# Designing a minibinder against a CdiA-CT RNase A domain

The target is a bacterial CdiA-CT RNase A domain-containing protein from Actinomycetota.

Target sequence: MAHKFTLNQQPAQTRKAHMGGGTGGGYSSQSSNLSSNIKDLATKYPLNSEGKFGKPGVGKSTQQVPSKDPLATGKEFFKKLSVGGKTKDLANGKGKITTFPDKSTIVFRPVSTSDGSPAMSVIVKGPSGLDYKIHFVKEVG

Starting minibinder: MKKIKLDELFDDDDELFDYLKDLARRFYRRLFGEDNEDDYIDVFPFLVIKVFEIPDDFNEEESFEEYKAELAA

Co-folded model of the target and the binder:
């Protein structure tokens, strides 16, 4: 018990989100976690019944988002989902990772090893329990 | 075997990340005894960052000691 409290005692950085009172117009406090960012992005890219973007993919726990420009769409997703998180570059140009105060995480890989497509892991801590991968695939037509 | 060449052990990123989630769960259990379904998430970002830093020389025990040292700092 006490060890979990010690490790889950994040520094008060999340309190630096300031203005706790909120006048209702400040959506920056709502966009400080991954779940809120997902809802915002869902206005453009609808979620399925499981709360996931895209359609079922080939691999285990994967979804596909078809796009005319998969890399650009993947970058859009990462940028919009990362709002309010802390972003780091992965070494050797292999991608980016964003973490949130609740430990929710996104990992963006502009070139995945499975099929070369841009890919993103989406991990939401808490009751929703989302843990899946999105492959951004070329829309052919 | 103390060092792992990750590209030789896993066919793709999905398999690698599944391994990292399992390793994160094992690290959490070693530190705290028990874990819940989502406790691995506390460790997972550290492991993702680590495996891309040293993909040819990855070692589970060295990574565990480094994670433990970071918590103590």
């Amino acid at each position: 018990m006490a060890h979990k409290f010690t490790l889950n005692q994040q520094p008060a950085q999340t309190r630096k989100a300031h203005m706790g009172g909120g006048t209702g117009g400040g959506y920056s406090s709502q966009s400080s976690n991954l779940s809120s960012n997902i809802k915002d992005l869902a206005t453009k890219y609808p979620l399925n019944s499981e709360g996931k973007f895209g359609k079922p993919g080939v691999g285990k726990s994967t979804q596909q988002v078809p796009s005319k420009d998969p890399l650009a769409t993947g970058k859009e997703f990462f940028k919009k989902l990362s709002v309010g998180g802390k972003t780091k570059d992965l070494a050797n140009g292999k991608g980016k990772i964003t973490t949130f105060p609740d430990k929710s995480t996104i990992v963006f890989r502009p070139v995945s090893t499975s099929d070369g497509s841009p890919a993103m892991s989406v991990i939401v801590k808490g009751p929703s329990g989302l843990d899946y991968k999105i492959h951004f695939v070329k829309e052919v037509g | 075997m103390k060092k792992i060449k990750l590209d030789e052990l896993f066919d793709d990123d999905d398999e690698l990340f599944d391994y990292l989630k399992d390793l994160a769960r094992r690290f959490y259990r070693r530190l705290f005894g028990e874990d819940n379904e989502d406790d691995y998430i506390d460790v997972f970002p550290f492991l993702v960052i680590k495996v891309f830093e040293i993909p040819d020389d990855f070692n589970e025990e060295e990574s565990f000691e480094e994670y433990k040292a970071e918590l103590a700092a």

All structures and binding changes here come from computer modelling of predicted interfaces, with nothing measured.

## Helix 2 against the target's strands

Step 1 is F44Y, which is predicted to impair binding severely. In the starting design, Phe44 on the binder's helix 2 rests against the target's Ile123. With tyrosine, the binder has no reliable placement. The added hydroxyl may be hard to accommodate against this nonpolar side chain.

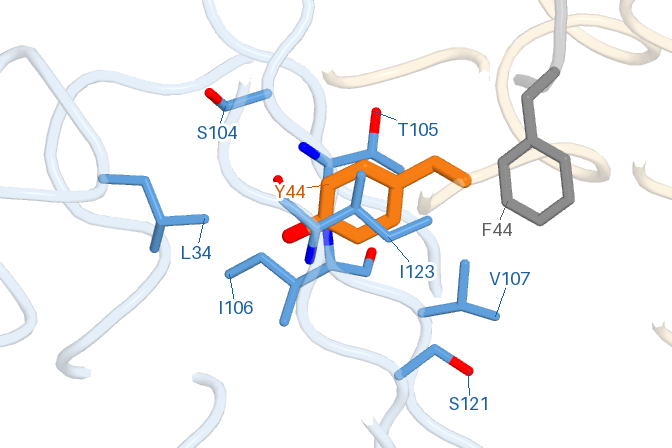
F44Y overlaid on the earlier pose near Thr105, Val107 and Ile123, with the old side chain gray, the new one orange and target residues blue. Each close-up shows one of several predicted models, with close polar atoms joined by dashes; only those that persist from model to model count as bonds in the text.

In step 2, F52Y is computed to be strongly unfavorable. Phe52, farther along helix 2, lies against the target's Leu90, Lys94 and Arg109, and its backbone hydrogen-bonds to Asn92. The variant's pose is too uncertain to show what the hydroxyl does in this design.

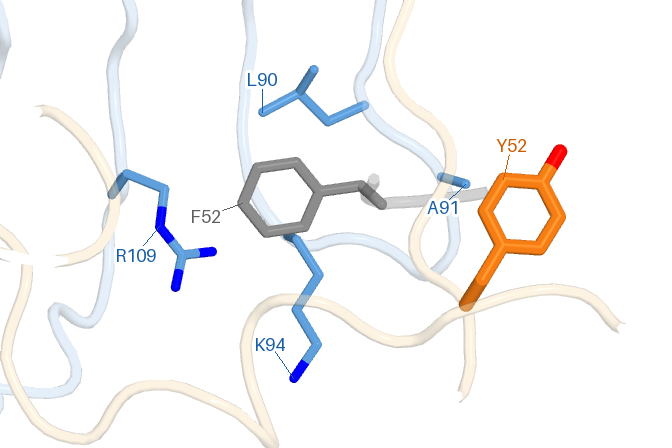
F52Y overlaid on the earlier pose beside the target's Leu90, Lys94 and Arg109.

Step 3 tries I41Q, and the edit is predicted to impair binding. The binder's Ile41 nestles among the target's Lys103, Ile123 and Lys125, while glutamine yields no dependable pose. Lysines have long hydrocarbon stems, so this site is probably greasier than its charges suggest and a poor home for an amide.

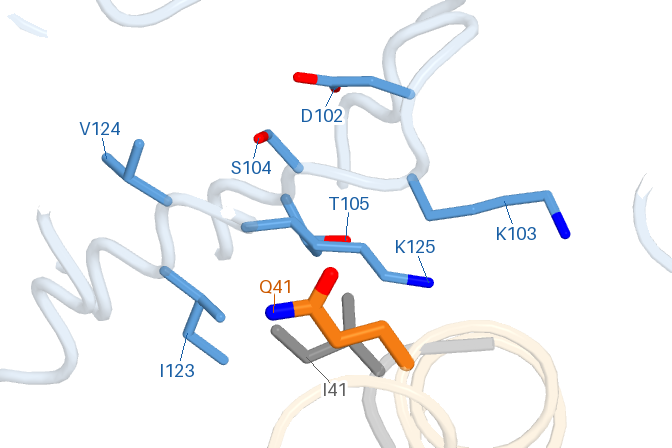
I41Q overlaid on the earlier pose among the target's Lys103, Ile123 and Lys125.

## Around the target's Lys125

D38Q, in step 4, is predicted to improve binding and becomes the current lead. Asp38, early in helix 2, touches the target's Lys125 and hydrogen-bonds to the backbone of Gly126. Glutamine keeps both interactions and also settles against Gly126, so its extra reach may fit this loop better. Elsewhere, the binder's Asp13 gains packing against the target's Arg109.

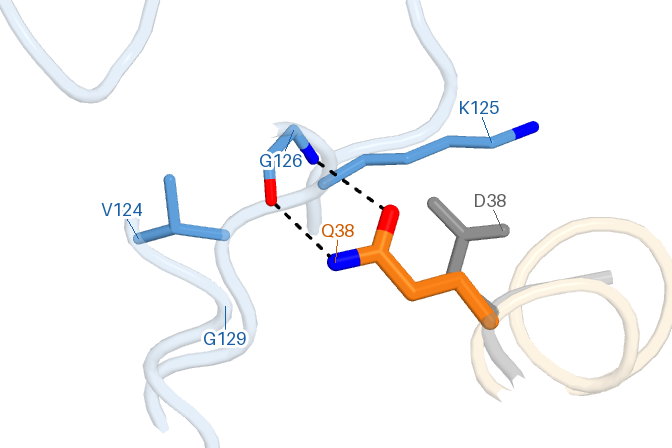
D38Q beside the target's Val124, Lys125 and Gly126.

Step 5 changes the same position with Q38L, which is computed to be highly unfavorable. No trustworthy pose emerges. Aspartate and glutamine can both hydrogen-bond to the target's Gly126 backbone and leucine's side chain cannot, which suggests that this spot needs a polar tip. Gln38 stays.

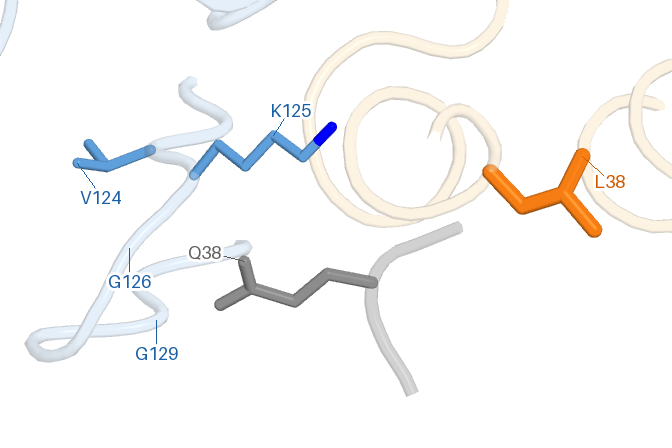
Q38L overlaid on the earlier pose near the target's Lys125 and Gly126.

With I41L, step 6 is predicted to improve binding, and the edit joins the current lead. Leucine touches the same target residues as isoleucine: Lys103, Ile123 and Lys125. The binder's Gln38 gains a hydrogen bond to the target's Val124 backbone. However, the binder gives up Asp13's packing on Arg109, Asp14's hydrogen bond to His135 and Asp42's salt bridge to Lys125. This trade does not clearly explain the gain, though leucine keeps the site hydrophobic and generally suits a helix better.

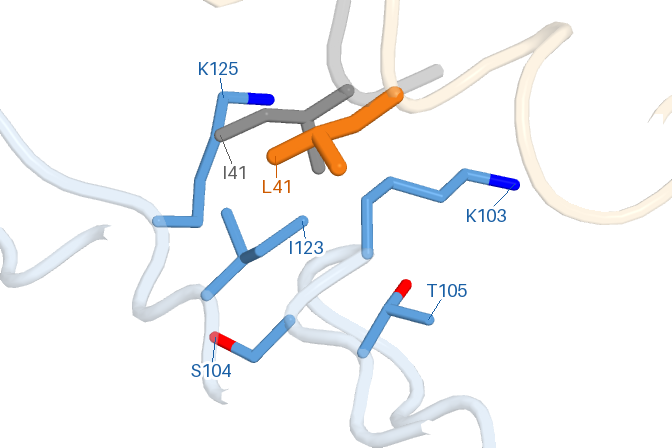
I41L among the target's Lys103, Ile123 and Lys125.

## The contact faces of helices 1 and 2

Step 7 combines F17L and I49L, a pair computed to be favorable. On helix 1, Phe17 lies against the target's Val107 and Ser121, whereas Leu17 meets Arg109. On helix 2, Leu49 keeps isoleucine's contact with the target's Ile97 and adds Lys88.

The target's Arg109 also changes partners, losing the binder's Phe52 while gaining packing from Asp13 and a salt bridge from Asp14. Asp14 recovers its hydrogen bond to His135 too. Better pairing around the arginine may contribute, but neither edit can be credited alone. Both carry forward.

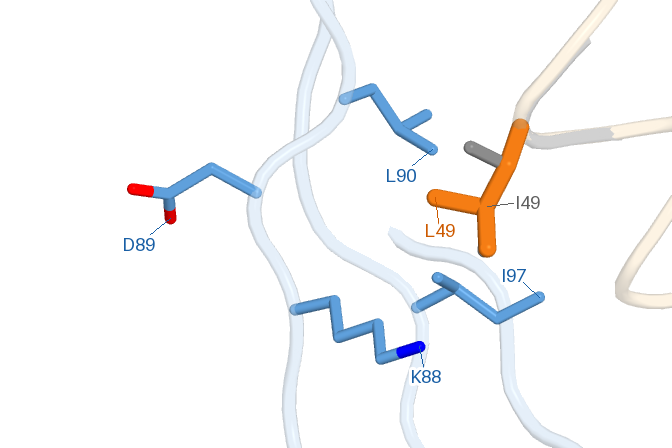
I49L near the target's Lys88, Leu90 and Ile97.

In step 8, K50L and F52Y together leave predicted binding about the same. Binder position 50 makes no lasting target contact as either residue. Tyr52 reproduces phenylalanine's packing on the target's Leu90 and Lys94 and its backbone bond to Asn92, while the binder's Glu53 picks up Ala91. The severe penalty of step 2 is absent, but the current lead is unchanged.

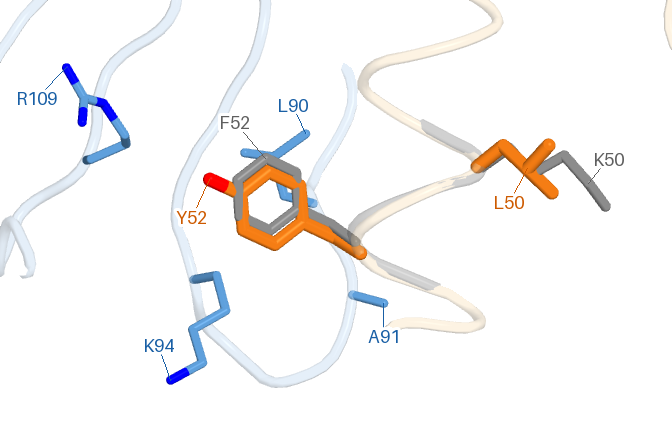
F52Y and K50L, with the target's Leu90, Ala91, Lys94 and Arg109.

Y40W, in step 9, is computed to be roughly neutral and is not kept. Tyr40 on helix 2 hydrogen-bonds to the target's Asp131, while tryptophan leans on Ile123 instead. The binder's Asp39 gains a salt bridge to Lys125, and its Val48 loses contact with Leu90. These exchanges may simply cancel.

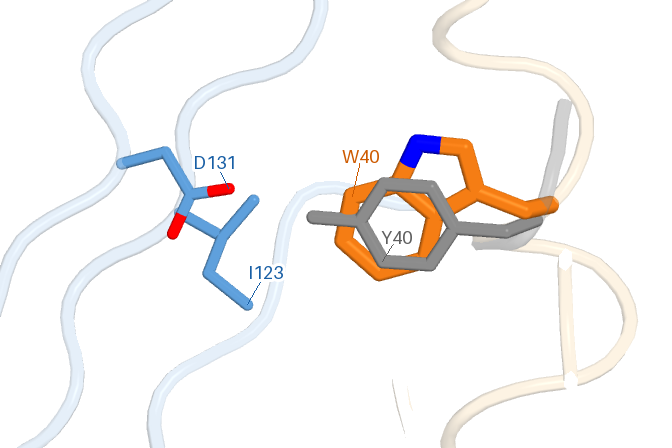
Y40W near the target's Ile123 and Asp131.

## The target's Thr113 loop and Leu90 patch

Step 10 pairs D13P with P45E, and the combination is predicted to impair binding sharply. Asp13, at the start of helix 1, forms a salt bridge to the target's Arg109 and hydrogen-bonds to Thr113 through both side chain and backbone. Proline, lacking a carboxylate and a backbone NH, only rests against Arg109 and Ser112. On helix 2, Glu45 keeps Pro45's contact with the target's Thr99, adds Ile97 and forms a salt bridge to Lys88.

The binder also loses the Asp11 backbone bond to Thr113, Asp12's contact with Ser114 and Gln38's bond to Val124. The loosened grip on the Thr113 loop is a plausible cause, although the two edits are not tested separately. Neither is kept.

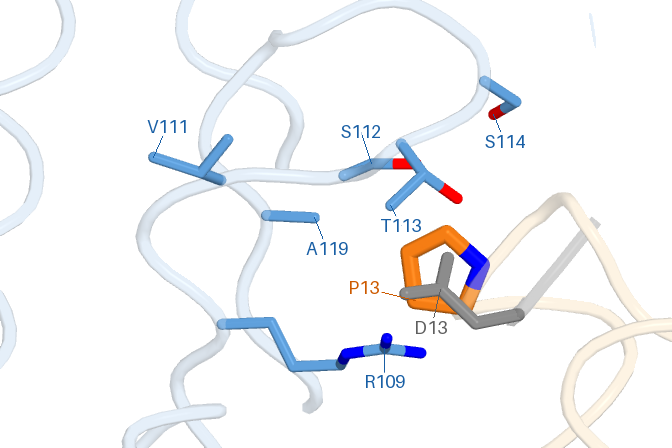
D13P beside the target's Arg109, Ser112, Thr113 and Ser114.

Step 11 applies F52Y alone to the current lead, with essentially no predicted change in binding. Either ring touches the target's Leu90 and Lys94, and the backbone bond to Asn92 persists. Tyrosine's effect thus seems to depend on the surrounding design. Position 52 has lost its Arg109 contact since step 2, which might matter, but that link is unproven. Phe52 remains in the current lead.

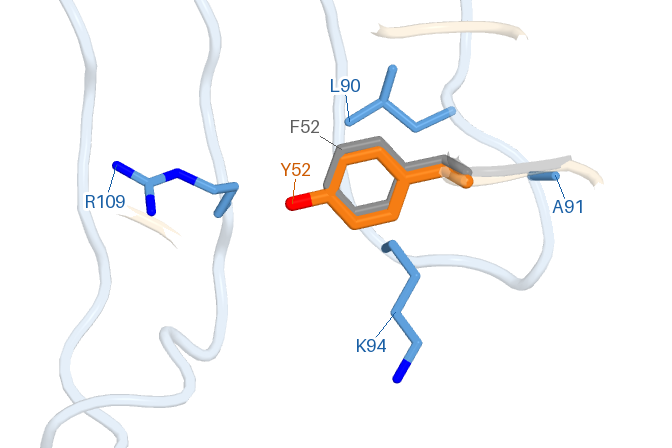
F52Y near the target's Leu90, Lys94 and Arg109.

For step 12, D11P accompanies F52Y, and the result is computed to be favorable. Both edits enter the current lead. Tyr52 makes the same contacts as phenylalanine, and Pro11, in the loop before helix 1, keeps aspartate's backbone hydrogen bond to the target's Thr113. The binder's Asp13 now bonds to the target's Ser114 backbone, and Asp14 packs against that serine.

Because F52Y alone is neutral on the same design, D11P is the likely source of the gain. Proline may stiffen the binder's loop in a shape that presents these aspartates well.

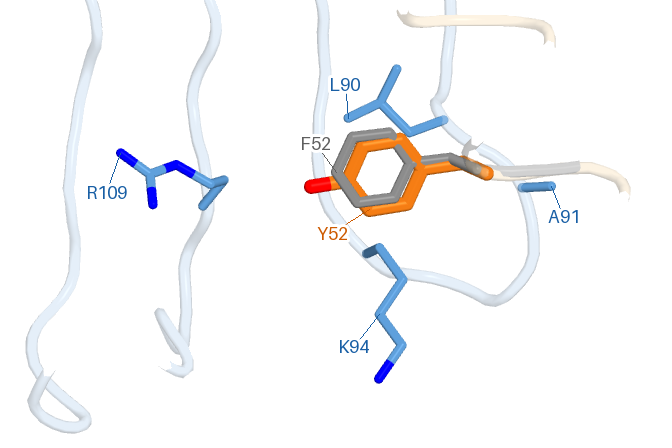
F52Y with the target's Leu90, Ala91 and Lys94 nearby.

## Helix 3 and the approach to helix 2

S63A, in step 13, makes little predicted difference to binding. Neither side chain at this helix 3 position keeps in touch with the target. The binder's Pro45 gains contact with the target's Ile97, to no evident benefit, and Ser63 stays.

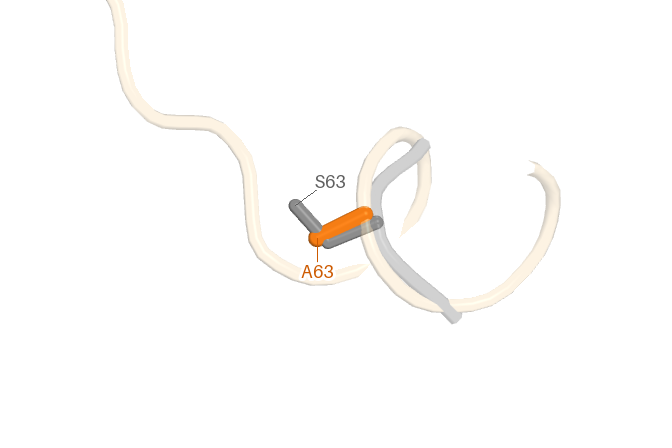
S63A, with no target residue close enough to draw.

Step 14, D39N, is computed to be about neutral. Asp39 on helix 2 has no steady partner on the target, and asparagine merely grazes Lys125. The charge here seems to matter little, and the edit is dropped.

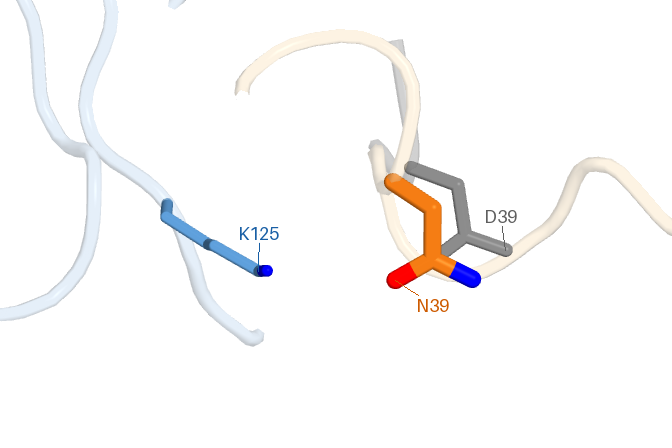
D39N near the target's Lys125.

In step 15, D22E leaves predicted binding largely unchanged. This helix 1 position stays clear of the target with either acid, so the extra length has nothing to engage. Asp22 is retained.

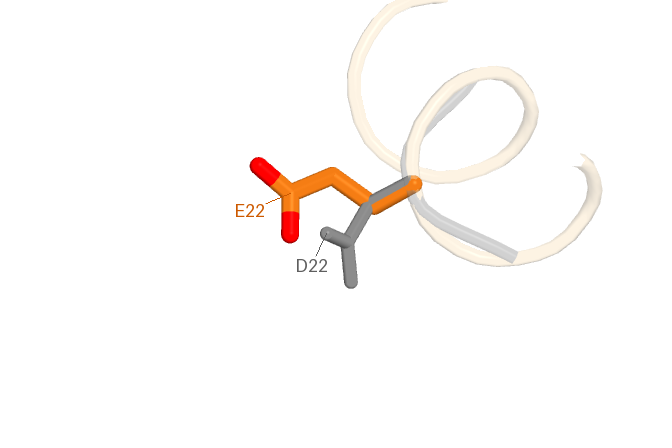
D22E, with no target residue within drawing range.

Step 16 makes N36P, which is predicted to impair binding greatly. Asn36, in the loop leading into helix 2, has no persistent target contact, yet the variant cannot be placed with confidence. Contacts do not explain this. Proline may distort the turn that positions the binder's Gln38 and Leu41, so Asn36 stays.

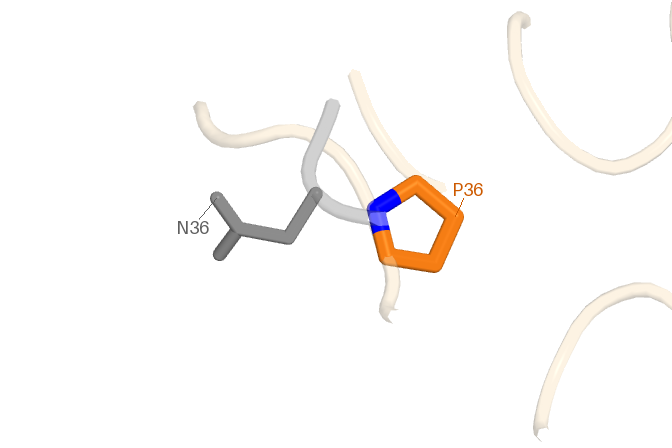
N36P overlaid on the earlier pose, with no target residue close enough to draw.

## Along helix 1

R25K, in step 17, is computed to be neither favorable nor unfavorable to any clear degree. The swap preserves positive charge at a binder position that does not steadily touch the target. The binder's Pro45 again picks up the target's Ile97, but the edit is not adopted.

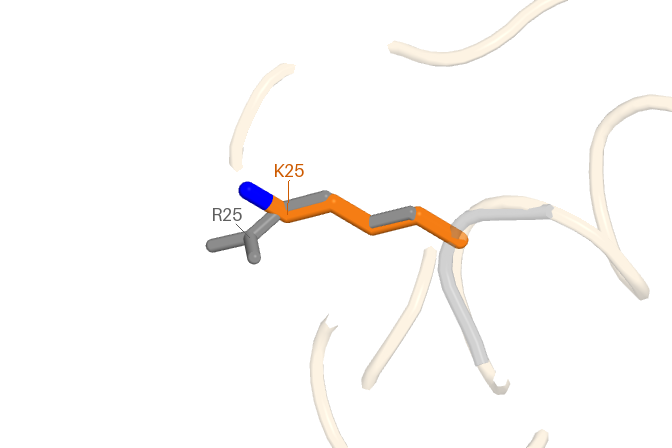
R25K, with no target residue near enough to show.

Step 18 shortens an acid with E15D, and predicted binding holds about level. Neither form of binder residue 15 engages the target consistently. Its neighbor Asp14 loses contact with the target's Ser114 at no apparent cost. Glu15 remains.

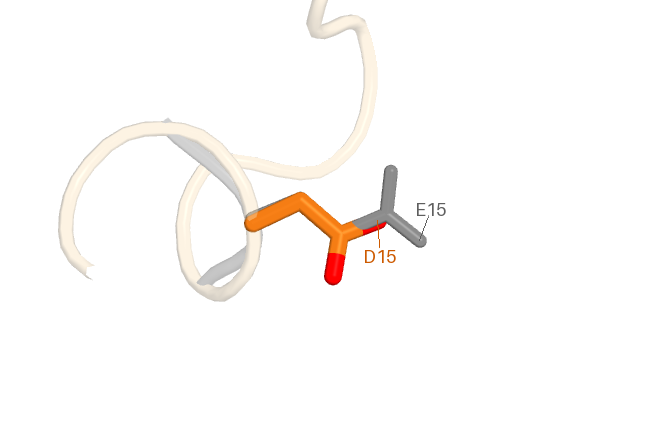
E15D, with no target residue close enough to draw.

In step 19, L17M is computed to be close to neutral. In the current lead, Leu17 lies against the target's Arg109 and Lys133, and methionine does likewise, while the binder's Asp13 adds a backbone hydrogen bond to Arg109. Either aliphatic side chain seems able to cover the stems of these basic residues. Leu17 is kept.

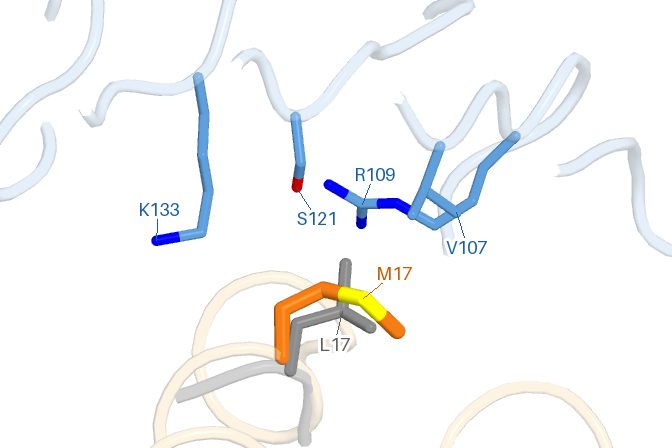
L17M among the target's Val107, Arg109, Ser121 and Lys133.

## What this target wants from a binder

The best design is the one from step 12, carrying D11P, F17L, D38Q, I41L, I49L and F52Y. It is predicted to bind far better than the starting design, with a confidently modelled interface.

Final sequence: MKKIKLDELFPDDDELLDYLKDLARRFYRRLFGEDNEQDYLDVFPFLVLKVYEIPDDFNEEESFEEYKAELAA

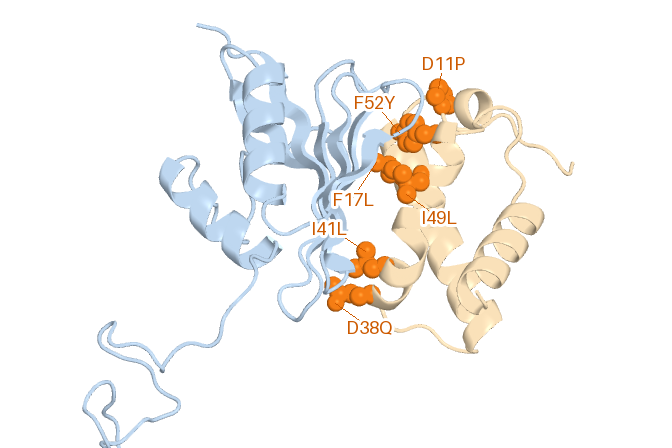
The final complex, with the target pale blue, the binder pale orange and side chains that differ from the start as orange spheres.

The predictions favor a largely hydrophobic face on the binder's helix 2. Leu41 and Phe44 cover the target's Ile123, Pro45 meets Thr99, and Val48 and Leu49 cover Ile97. An aromatic ring at binder position 52 rests on the target's Leu90 and Lys94, with tyrosine tolerated only in the later designs.

Polar contacts flank this face. Binder position 38 does best with glutamine, which bonds to the target's Val124 and Gly126 backbone, while the binder's Asp42 pairs with Lys103. On helix 1, the favored designs keep Asp13 against the target's Arg109 and Thr113 loop, with Asp14 reaching Arg109 and His135. The binder's Asp18 pairs with Lys133, and its Lys21 with Asp131. Proline appears to suit binder position 11, and leucine or methionine serves at 17.

The predictions argue against tyrosine at binder position 44, glutamine at 41, leucine at 38, proline at 36, and D13P combined with P45E. Conservative swaps away from the target offer little, but even a loop residue without target contacts can be important to the modelled interface.